# Side-chain replacements in a minibinder against a bacterial four helix bundle protein

The target is a bacterial four helix bundle protein.

Target sequence: MQLVKAVYQMTSAFPAEERYGLAQQMRRAAVSIPSNIAEGAGRNGVKEFLNFIGISRGSLAELETQLQLSVMLGFAAPDHPAFELANSTGKLLTGLHRKLSTT

Starting minibinder sequence: SEEEELRRAARRRIERIARRFMARHGIPENEDFIFIVTIYFEGFGFFENSLKMTDDEIEEIAREILDR

Modelled complex:
Amino acid sequence: MQLVKAVYQMTSAFPAEERYGLAQQMRRAAVSIPSNIAEGAGRNGVKEFLNFIGISRGSLAELETQLQLSVMLGFAAPDHPAFELANSTGKLLTGLHRKLSTT
Amino acid sequence: SEEEELRRAARRRIERIARRFMARHGIPENEDFIFIVTIYFEGFGFFENSLKMTDDEIEEIAREILDR
């Protein structure tokens, strides 16, 4: 997914080893989003699918906080593409959750 | 397996419809949108129902997911 690529690109530019923890956490949060969606789709039942979408939305919220921290700490620019991609991903997850709830 | 092959064929069809939707509306190709739409149809046995749906019905669902 484009968001995962953007996060890996951003975090590859992070300096210093103390920042490796944040970079690794951001990468794990970003990868969890599509991973949990795919796992939910492999399950039986709409309720299970919705639960995994909820987990993905939680990972997105974690990533969004970490994106803001990266800017506040001076590691990333506030106009980095990852911010718009995270927002777009959130809208798509909301749309998916909404459609599954009415199916 | 045969079931897995049917899923892959349905996935390819749904991806094609999502790309056509984006092209018709001048939307740059978005792999995240394509992923989300295909996952909707693959979740909760909906794969079998997608085999009975027209391309237009599938496209309407894609539009509803994208709806802003």

Every structure and effect described here is a computational prediction, with no experimental confirmation.

## F35I

With F35I, the binder ends up with worse predicted binding than its parent, the starting design. Phe35, in the binder's second helix, rests against target Met1, Pro34 and Ile37, whereas the variant cannot be placed reliably on the target. A branched isoleucine may fit this site less well than the flat ring does. The parent is retained.

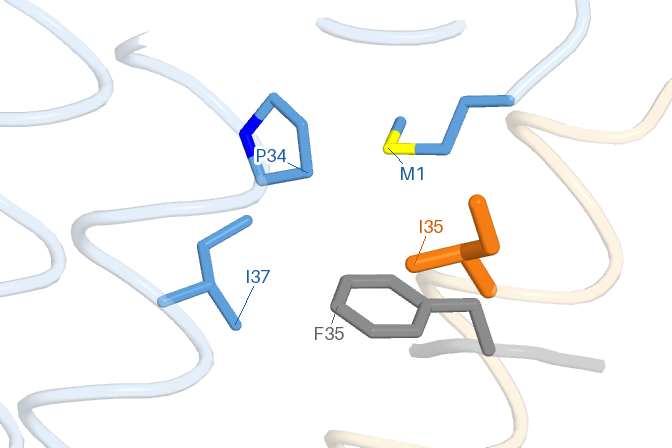
F35I is overlaid on the parent's pose, with the old side chain gray, the new one orange, and target Met1, Pro34 and Ile37 blue. Each close-up shows one of several predicted models, with close polar atoms joined by dashes; the text follows the consensus of the predictions, so the two can differ.

## F46Q

Against the target, F46Q makes for a far better predicted binder. Phe46, in the binder's third helix, has no consistent target contact, and glutamine only grazes target Leu100. Elsewhere, binder Glu31 gains a backbone hydrogen bond to target Gln2 and a salt bridge to Lys5, while binder Asp32 gains a hydrogen bond to the backbone of target Leu3. The benefit may therefore be indirect, arising from how the binder sits. This design becomes the parent.

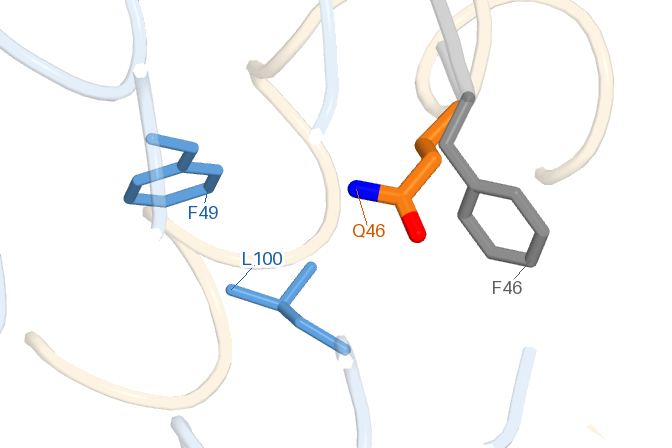
F46Q is shown with target Phe49 and Leu100.

## I36L+E64W

In models of the complex, the I36L+E64W variant binds far less favorably than the parent. In the parent, Ile36 lies against target Leu92 and Leu96, and Glu64, in the fourth helix, makes a backbone hydrogen bond to target Arg98 and a salt bridge to Lys99. The variant finds no dependable placement. Leucine reshapes a hydrophobic contact and tryptophan removes a complementary charge, so either could be responsible. Neither is kept.

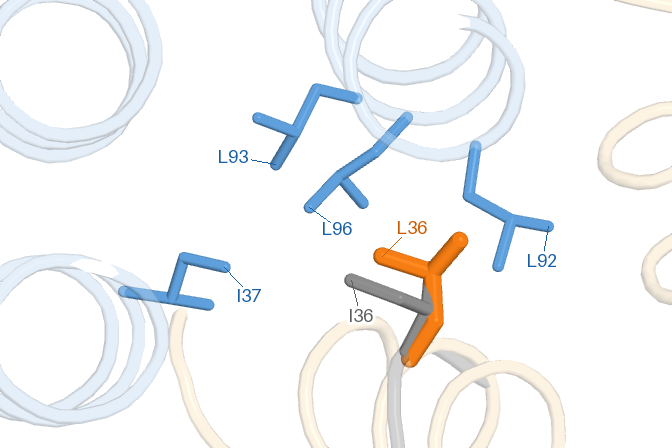
I36L is overlaid on the parent's pose beside target Ile37, Leu92, Leu93 and Leu96.

## F33D+L66F

When F33D+L66F is introduced into the parent, predicted binding declines sharply. Binder Phe33 presses on target Leu92, which binder Leu66 only brushes, and the variant's position on the target is uncertain. Placing a carboxylate against leucine is a plausible cost, although the bulkier residue at position 66 may also contribute. The parent stands.

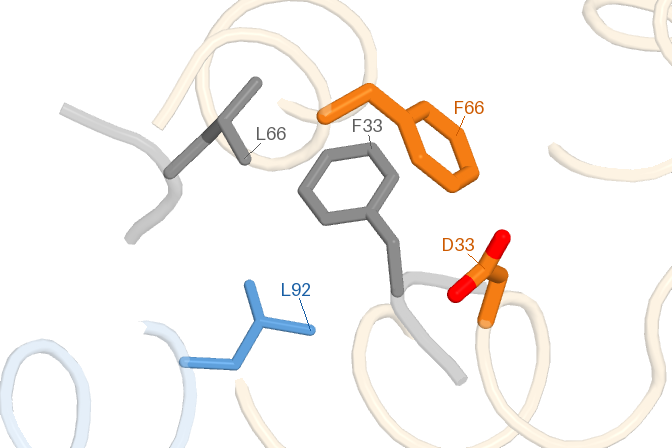
F33D+L66F is shown with target Leu92.

## F44W

In the F44W variant, the binder's predicted hold on the target is essentially unchanged. Phe44, in a binder loop, contacts target Gly45, and tryptophan extends that contact to Val46, Phe49, Leu100 and Thr103. The contacts do not explain why the wider footprint brings no advantage, and the replacement is not carried forward.

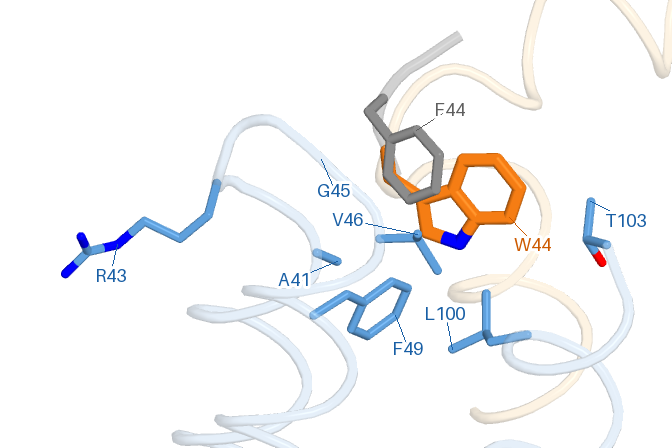
F44W is shown with target Gly45, Val46, Phe49, Leu100 and Thr103.

## Y40E

Carrying Y40E, the binder is greatly impaired in predicted binding relative to the parent. Tyr40, in the binder's second helix, nestles against target Leu96, Lys99 and Leu100, while the glutamate variant yields no trustworthy arrangement. Although glutamate could in principle pair with the lysine, this patch probably needs the ring's broad nonpolar surface. Tyr40 stays.

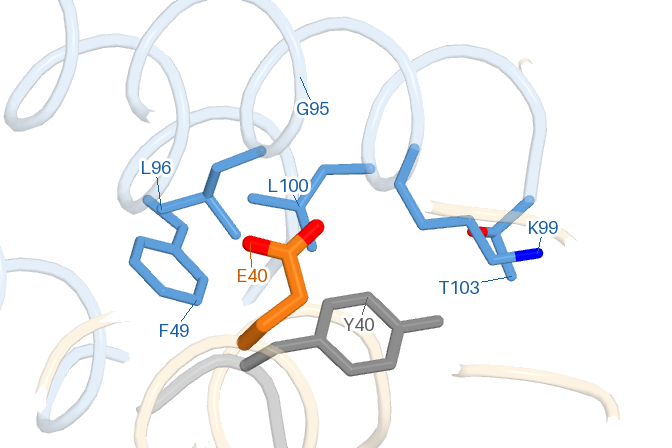
Y40E is overlaid on the parent's pose near target Leu96, Lys99, Leu100 and Thr103.

## E31R+F35I

As for E31R+F35I, the binder is predicted to end up binding far worse than the parent. Binder Glu31 engages target Gln2 and Lys5, and binder Phe35 covers target Met1, Pro34 and Ile37, but no reliable complex emerges once both are replaced. F35I is already unfavorable alone in the starting design, and arginine may add repulsion where there was a salt bridge to Lys5. The pair is discarded.

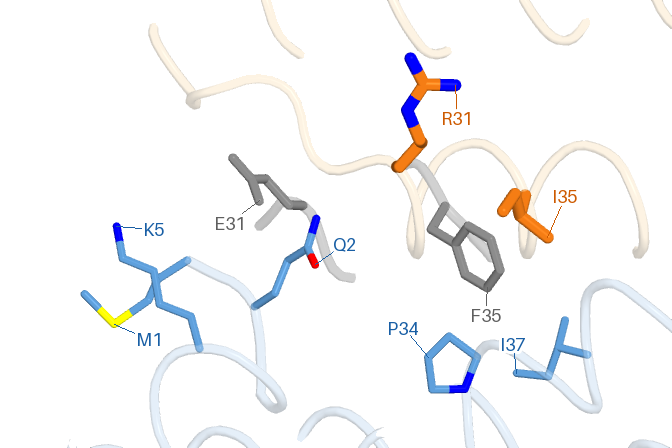
E31R+F35I is shown with target Met1, Gln2, Lys5, Pro34 and Ile37.

## I36R+Y40K+D67L

Against the target, I36R+Y40K+D67L makes for a far worse predicted binder. The parent's Ile36 and Tyr40 together cover target Leu92, Leu96, Lys99 and Leu100, while its Asp67 merely skims target Arg98. The variant has no well-defined binding position. Positive charges facing leucines and a lysine are a likely cause, though the individual effects cannot be separated. The parent is unchanged.

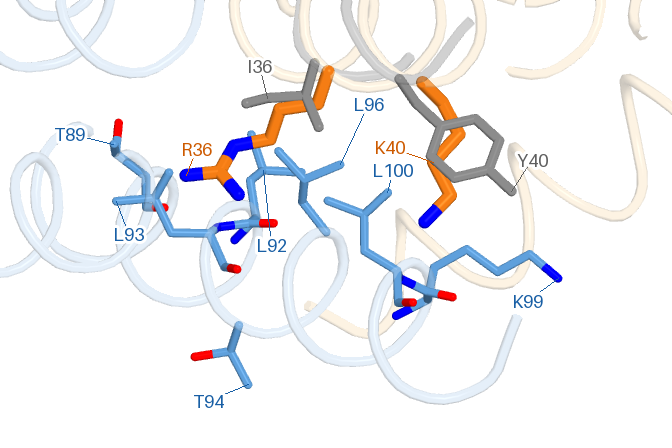
I36R and Y40K are overlaid on the parent's pose beside target Leu92, Leu96, Lys99 and Leu100.

## I39A+F44P+R68N

In the modelled complex, the I39A+F44P+R68N variant binds far more favorably than the parent. Binder Ile39 sits against target Ile37, Ala38 and Ala41, whereas alanine makes only light contact with Ile37, Ala41 and Phe49. In the binder loop, Pro44 keeps the contact with target Gly45 and adds Asn44. At the binder's C-terminus, Arg68 has no lasting partner, but Asn68 hydrogen bonds to the backbone of target Lys91 and lies against Thr94 and Gly95. Binder Ile65 also gains contact with Gly95.

Smaller side chains and a stiffer loop may let the binder settle more closely, but no single replacement can be credited. All three pass into the new parent.

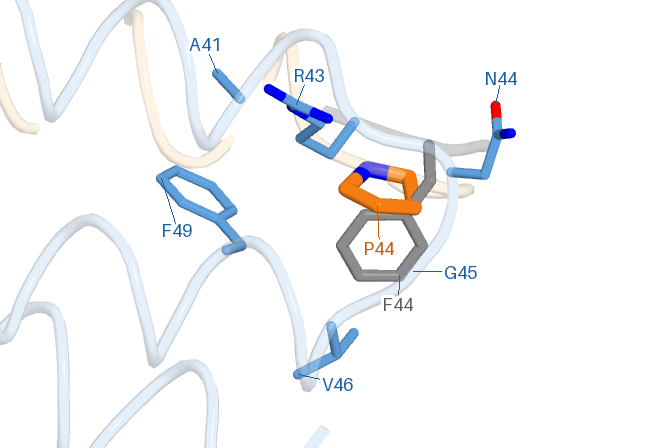
F44P is shown with target Ala41, Asn44, Gly45, Val46 and Phe49.

## L66R

When L66R is introduced into the parent, predicted binding holds roughly steady. Leucine and arginine at this position in the binder's fourth helix both make only marginal contact with target Leu92, which may explain the tolerance. Binder Tyr40 loses its hydrogen bond to target Thr103 without evident cost. The replacement is not adopted.

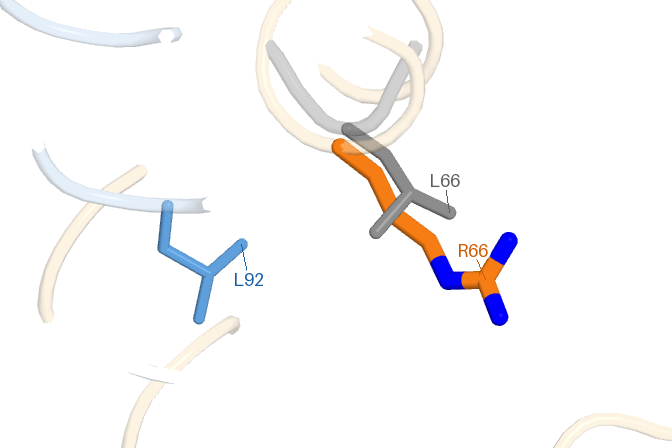
L66R is shown with target Leu92.

## E31R+F35E+A39L

In the E31R+F35E+A39L variant, the binder's computed hold on the target is weaker. Binder Arg31 loses the contacts that glutamate makes with target Gln2 and Lys5, and Glu35 retains only a glancing contact with target Met1. Binder Leu39 meets target Ile37 more fully than alanine does, but Asp32 loses its hydrogen bond to the backbone of target Leu3. The losses around the target's N-terminus appear to outweigh any added packing, and the parent remains.

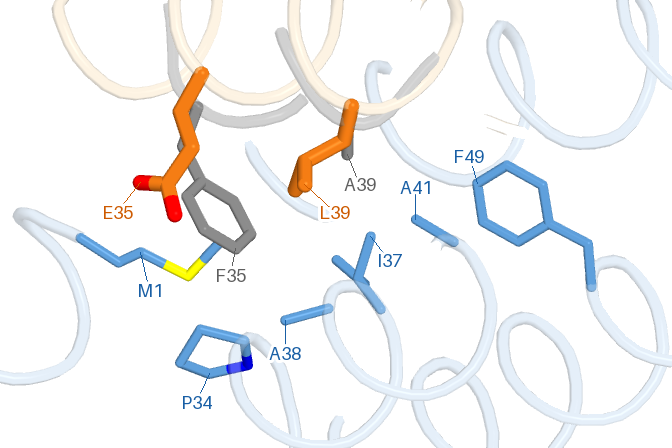
F35E and A39L are shown with target Met1, Pro34, Ile37, Ala41 and Phe49.

## P44T+Q46T+N68Q

Carrying P44T+Q46T+N68Q, the binder is impaired in predicted binding relative to the parent. Binder Thr44 trades proline's packing against target Asn44 and Gly45 for faint contact with Val46 and Leu100, and position 46 loses its slight contact with target Thr103. Binder Gln68 rests on target Lys91 and makes a backbone hydrogen bond to Arg98, replacing asparagine's interactions, while binder Glu42 gains contact with target Ala41. A less well seated loop is one possible explanation. None of these replacements is kept.

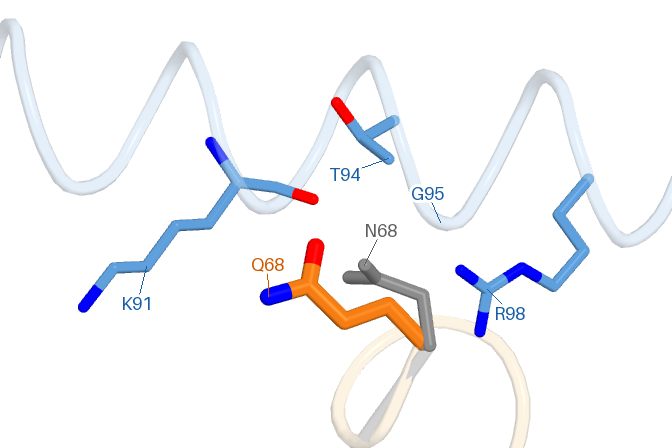
N68Q, from the triple replacement, is shown with target Lys91, Thr94, Gly95 and Arg98.

## N68Q

With N68Q alone, the binder is expected to bind about as well as before. Glutamine gives up the hydrogen bond to the backbone of target Lys91, but lies against Gly95 and Arg98 and hydrogen bonds to the latter. This apparently even exchange suggests that the preceding decline involves P44T, Q46T or their combination with N68Q. The parent keeps Asn68.

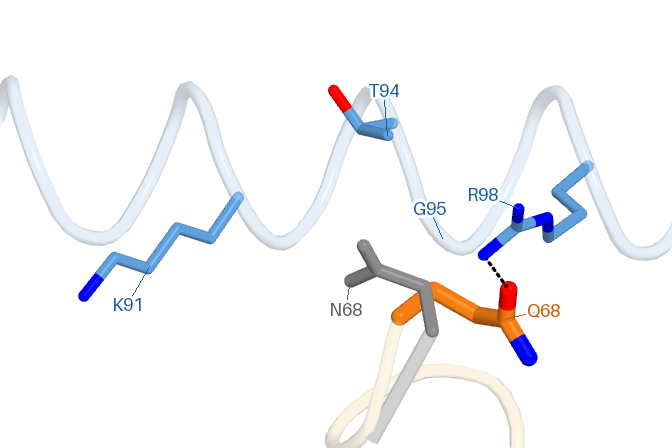
N68Q is shown with target Lys91, Thr94, Gly95 and Arg98.

## E31F

Against the target, E31F makes for a worse predicted binder. Phenylalanine preserves both the backbone hydrogen bond and the packing with target Gln2, but cannot form the salt bridge to Lys5. That selective loss points to the negative charge as the useful feature of binder Glu31, which is retained.

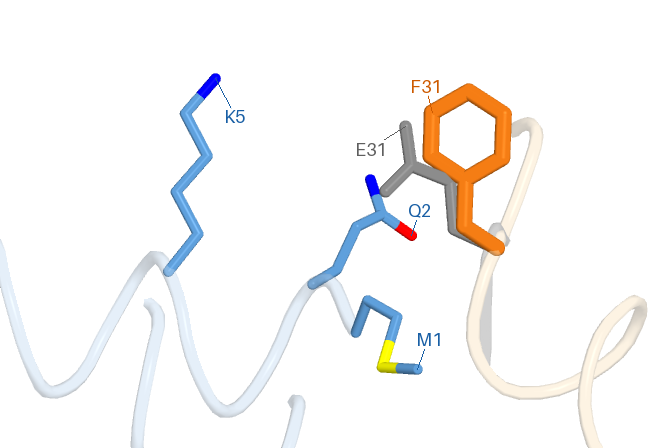
E31F is shown with target Met1, Gln2 and Lys5.

## F35D+L66Y

In models of the complex, the F35D+L66Y variant binds more favorably than the parent. Binder Asp35 exchanges the ring's contacts with target Met1, Pro34 and Ile37 for a hydrogen bond to the Met1 backbone, and binder Asp32 gains one there too. Binder Tyr66, like leucine, scarcely reaches target Leu92.

The contacts suggest that a short polar side chain can substitute for aromatic packing at position 35, with a bond that isoleucine's side chain cannot make and that the longer glutamate does not show in its design. A contribution from L66Y cannot be excluded, however. This design becomes the parent.

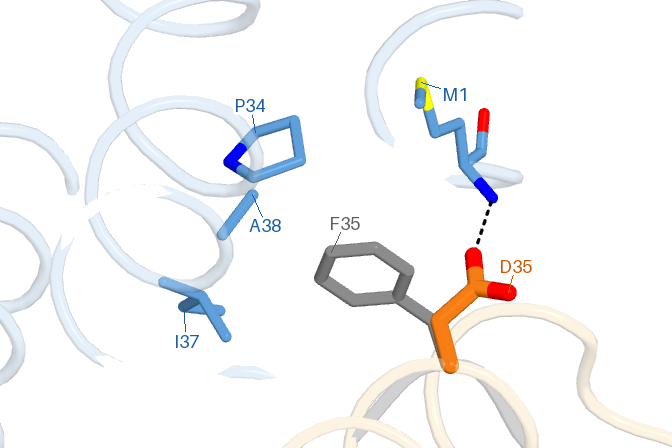
F35D is shown with target Met1, Pro34, Ile37 and Ala38.

## N30G+E31H+E42I

When N30G+E31H+E42I is introduced into the parent, predicted binding declines steeply. Binder Asn30, in a loop, hydrogen bonds to target Ser88, whereas glycine only brushes Gln2. Binder His31 takes up the bond to Ser88 but abandons glutamate's links to target Gln2 and Lys5, and position 42 loses its light contact with target Ala41.

Binder Pro44 gains contact with target Ala41 and Phe49, while binder Asp32 and Ile36 lose their packing against target Gln2 and Ile37, respectively. The binder seems to shift as its polar attachments change, and the design is set aside.

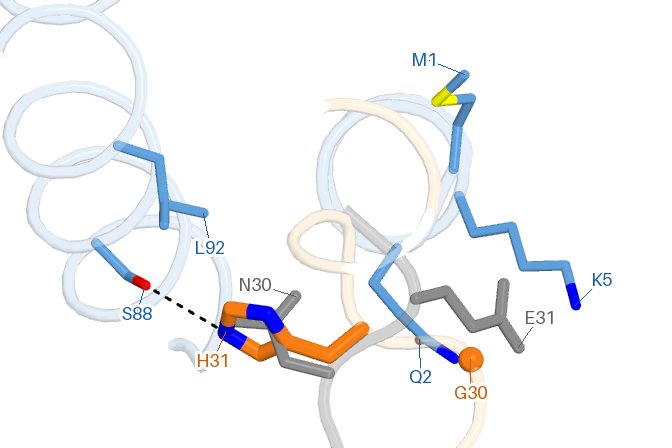
N30G and E31H are shown with target Met1, Gln2, Lys5, Ser88 and Leu92.

## F35D+I39A+F44P+F46Q+L66Y+R68N

The best design overall carries F35D+I39A+F44P+F46Q+L66Y+R68N. It is predicted to bind far better than the starting design, and its interface is modelled with confidence.

Final sequence: SEEEELRRAARRRIERIARRFMARHGIPENEDFIDIVTAYFEGPGQFENSLKMTDDEIEEIAREIYDN

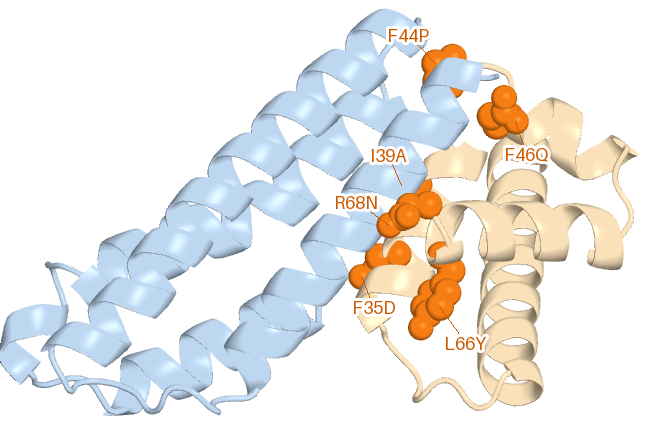
The final complex shows the target in pale blue and the binder in pale orange, with side chains that differ from the start as orange spheres.

The predictions favor a hydrophobic center in which binder Phe33, Ile36 and Tyr40 cover target Leu92, Leu96 and Leu100. Beside it, binder Ile61 and Ile65 lie against target Lys99, and binder Glu64 pairs with that lysine's charge. At the target's N-terminus they favor acidic side chains, with binder Glu31 reaching target Lys5 and binder Asp32 and Asp35 bonding to the backbone.

Around the edges of the binder, they favor glutamine over phenylalanine at position 46, and the combination of a small Ala39, a loop proline at 44 and an amide at 68, where asparagine and glutamine perform similarly. Position 66 tolerates varied side chains.

The predictions argue against charge at binder position 40 and, on evidence from combined replacements only, at 33 and 36. They also disfavor losing the acid at 31 or placing isoleucine at 35, and they offer no reward for simply enlarging the aromatic ring at 44.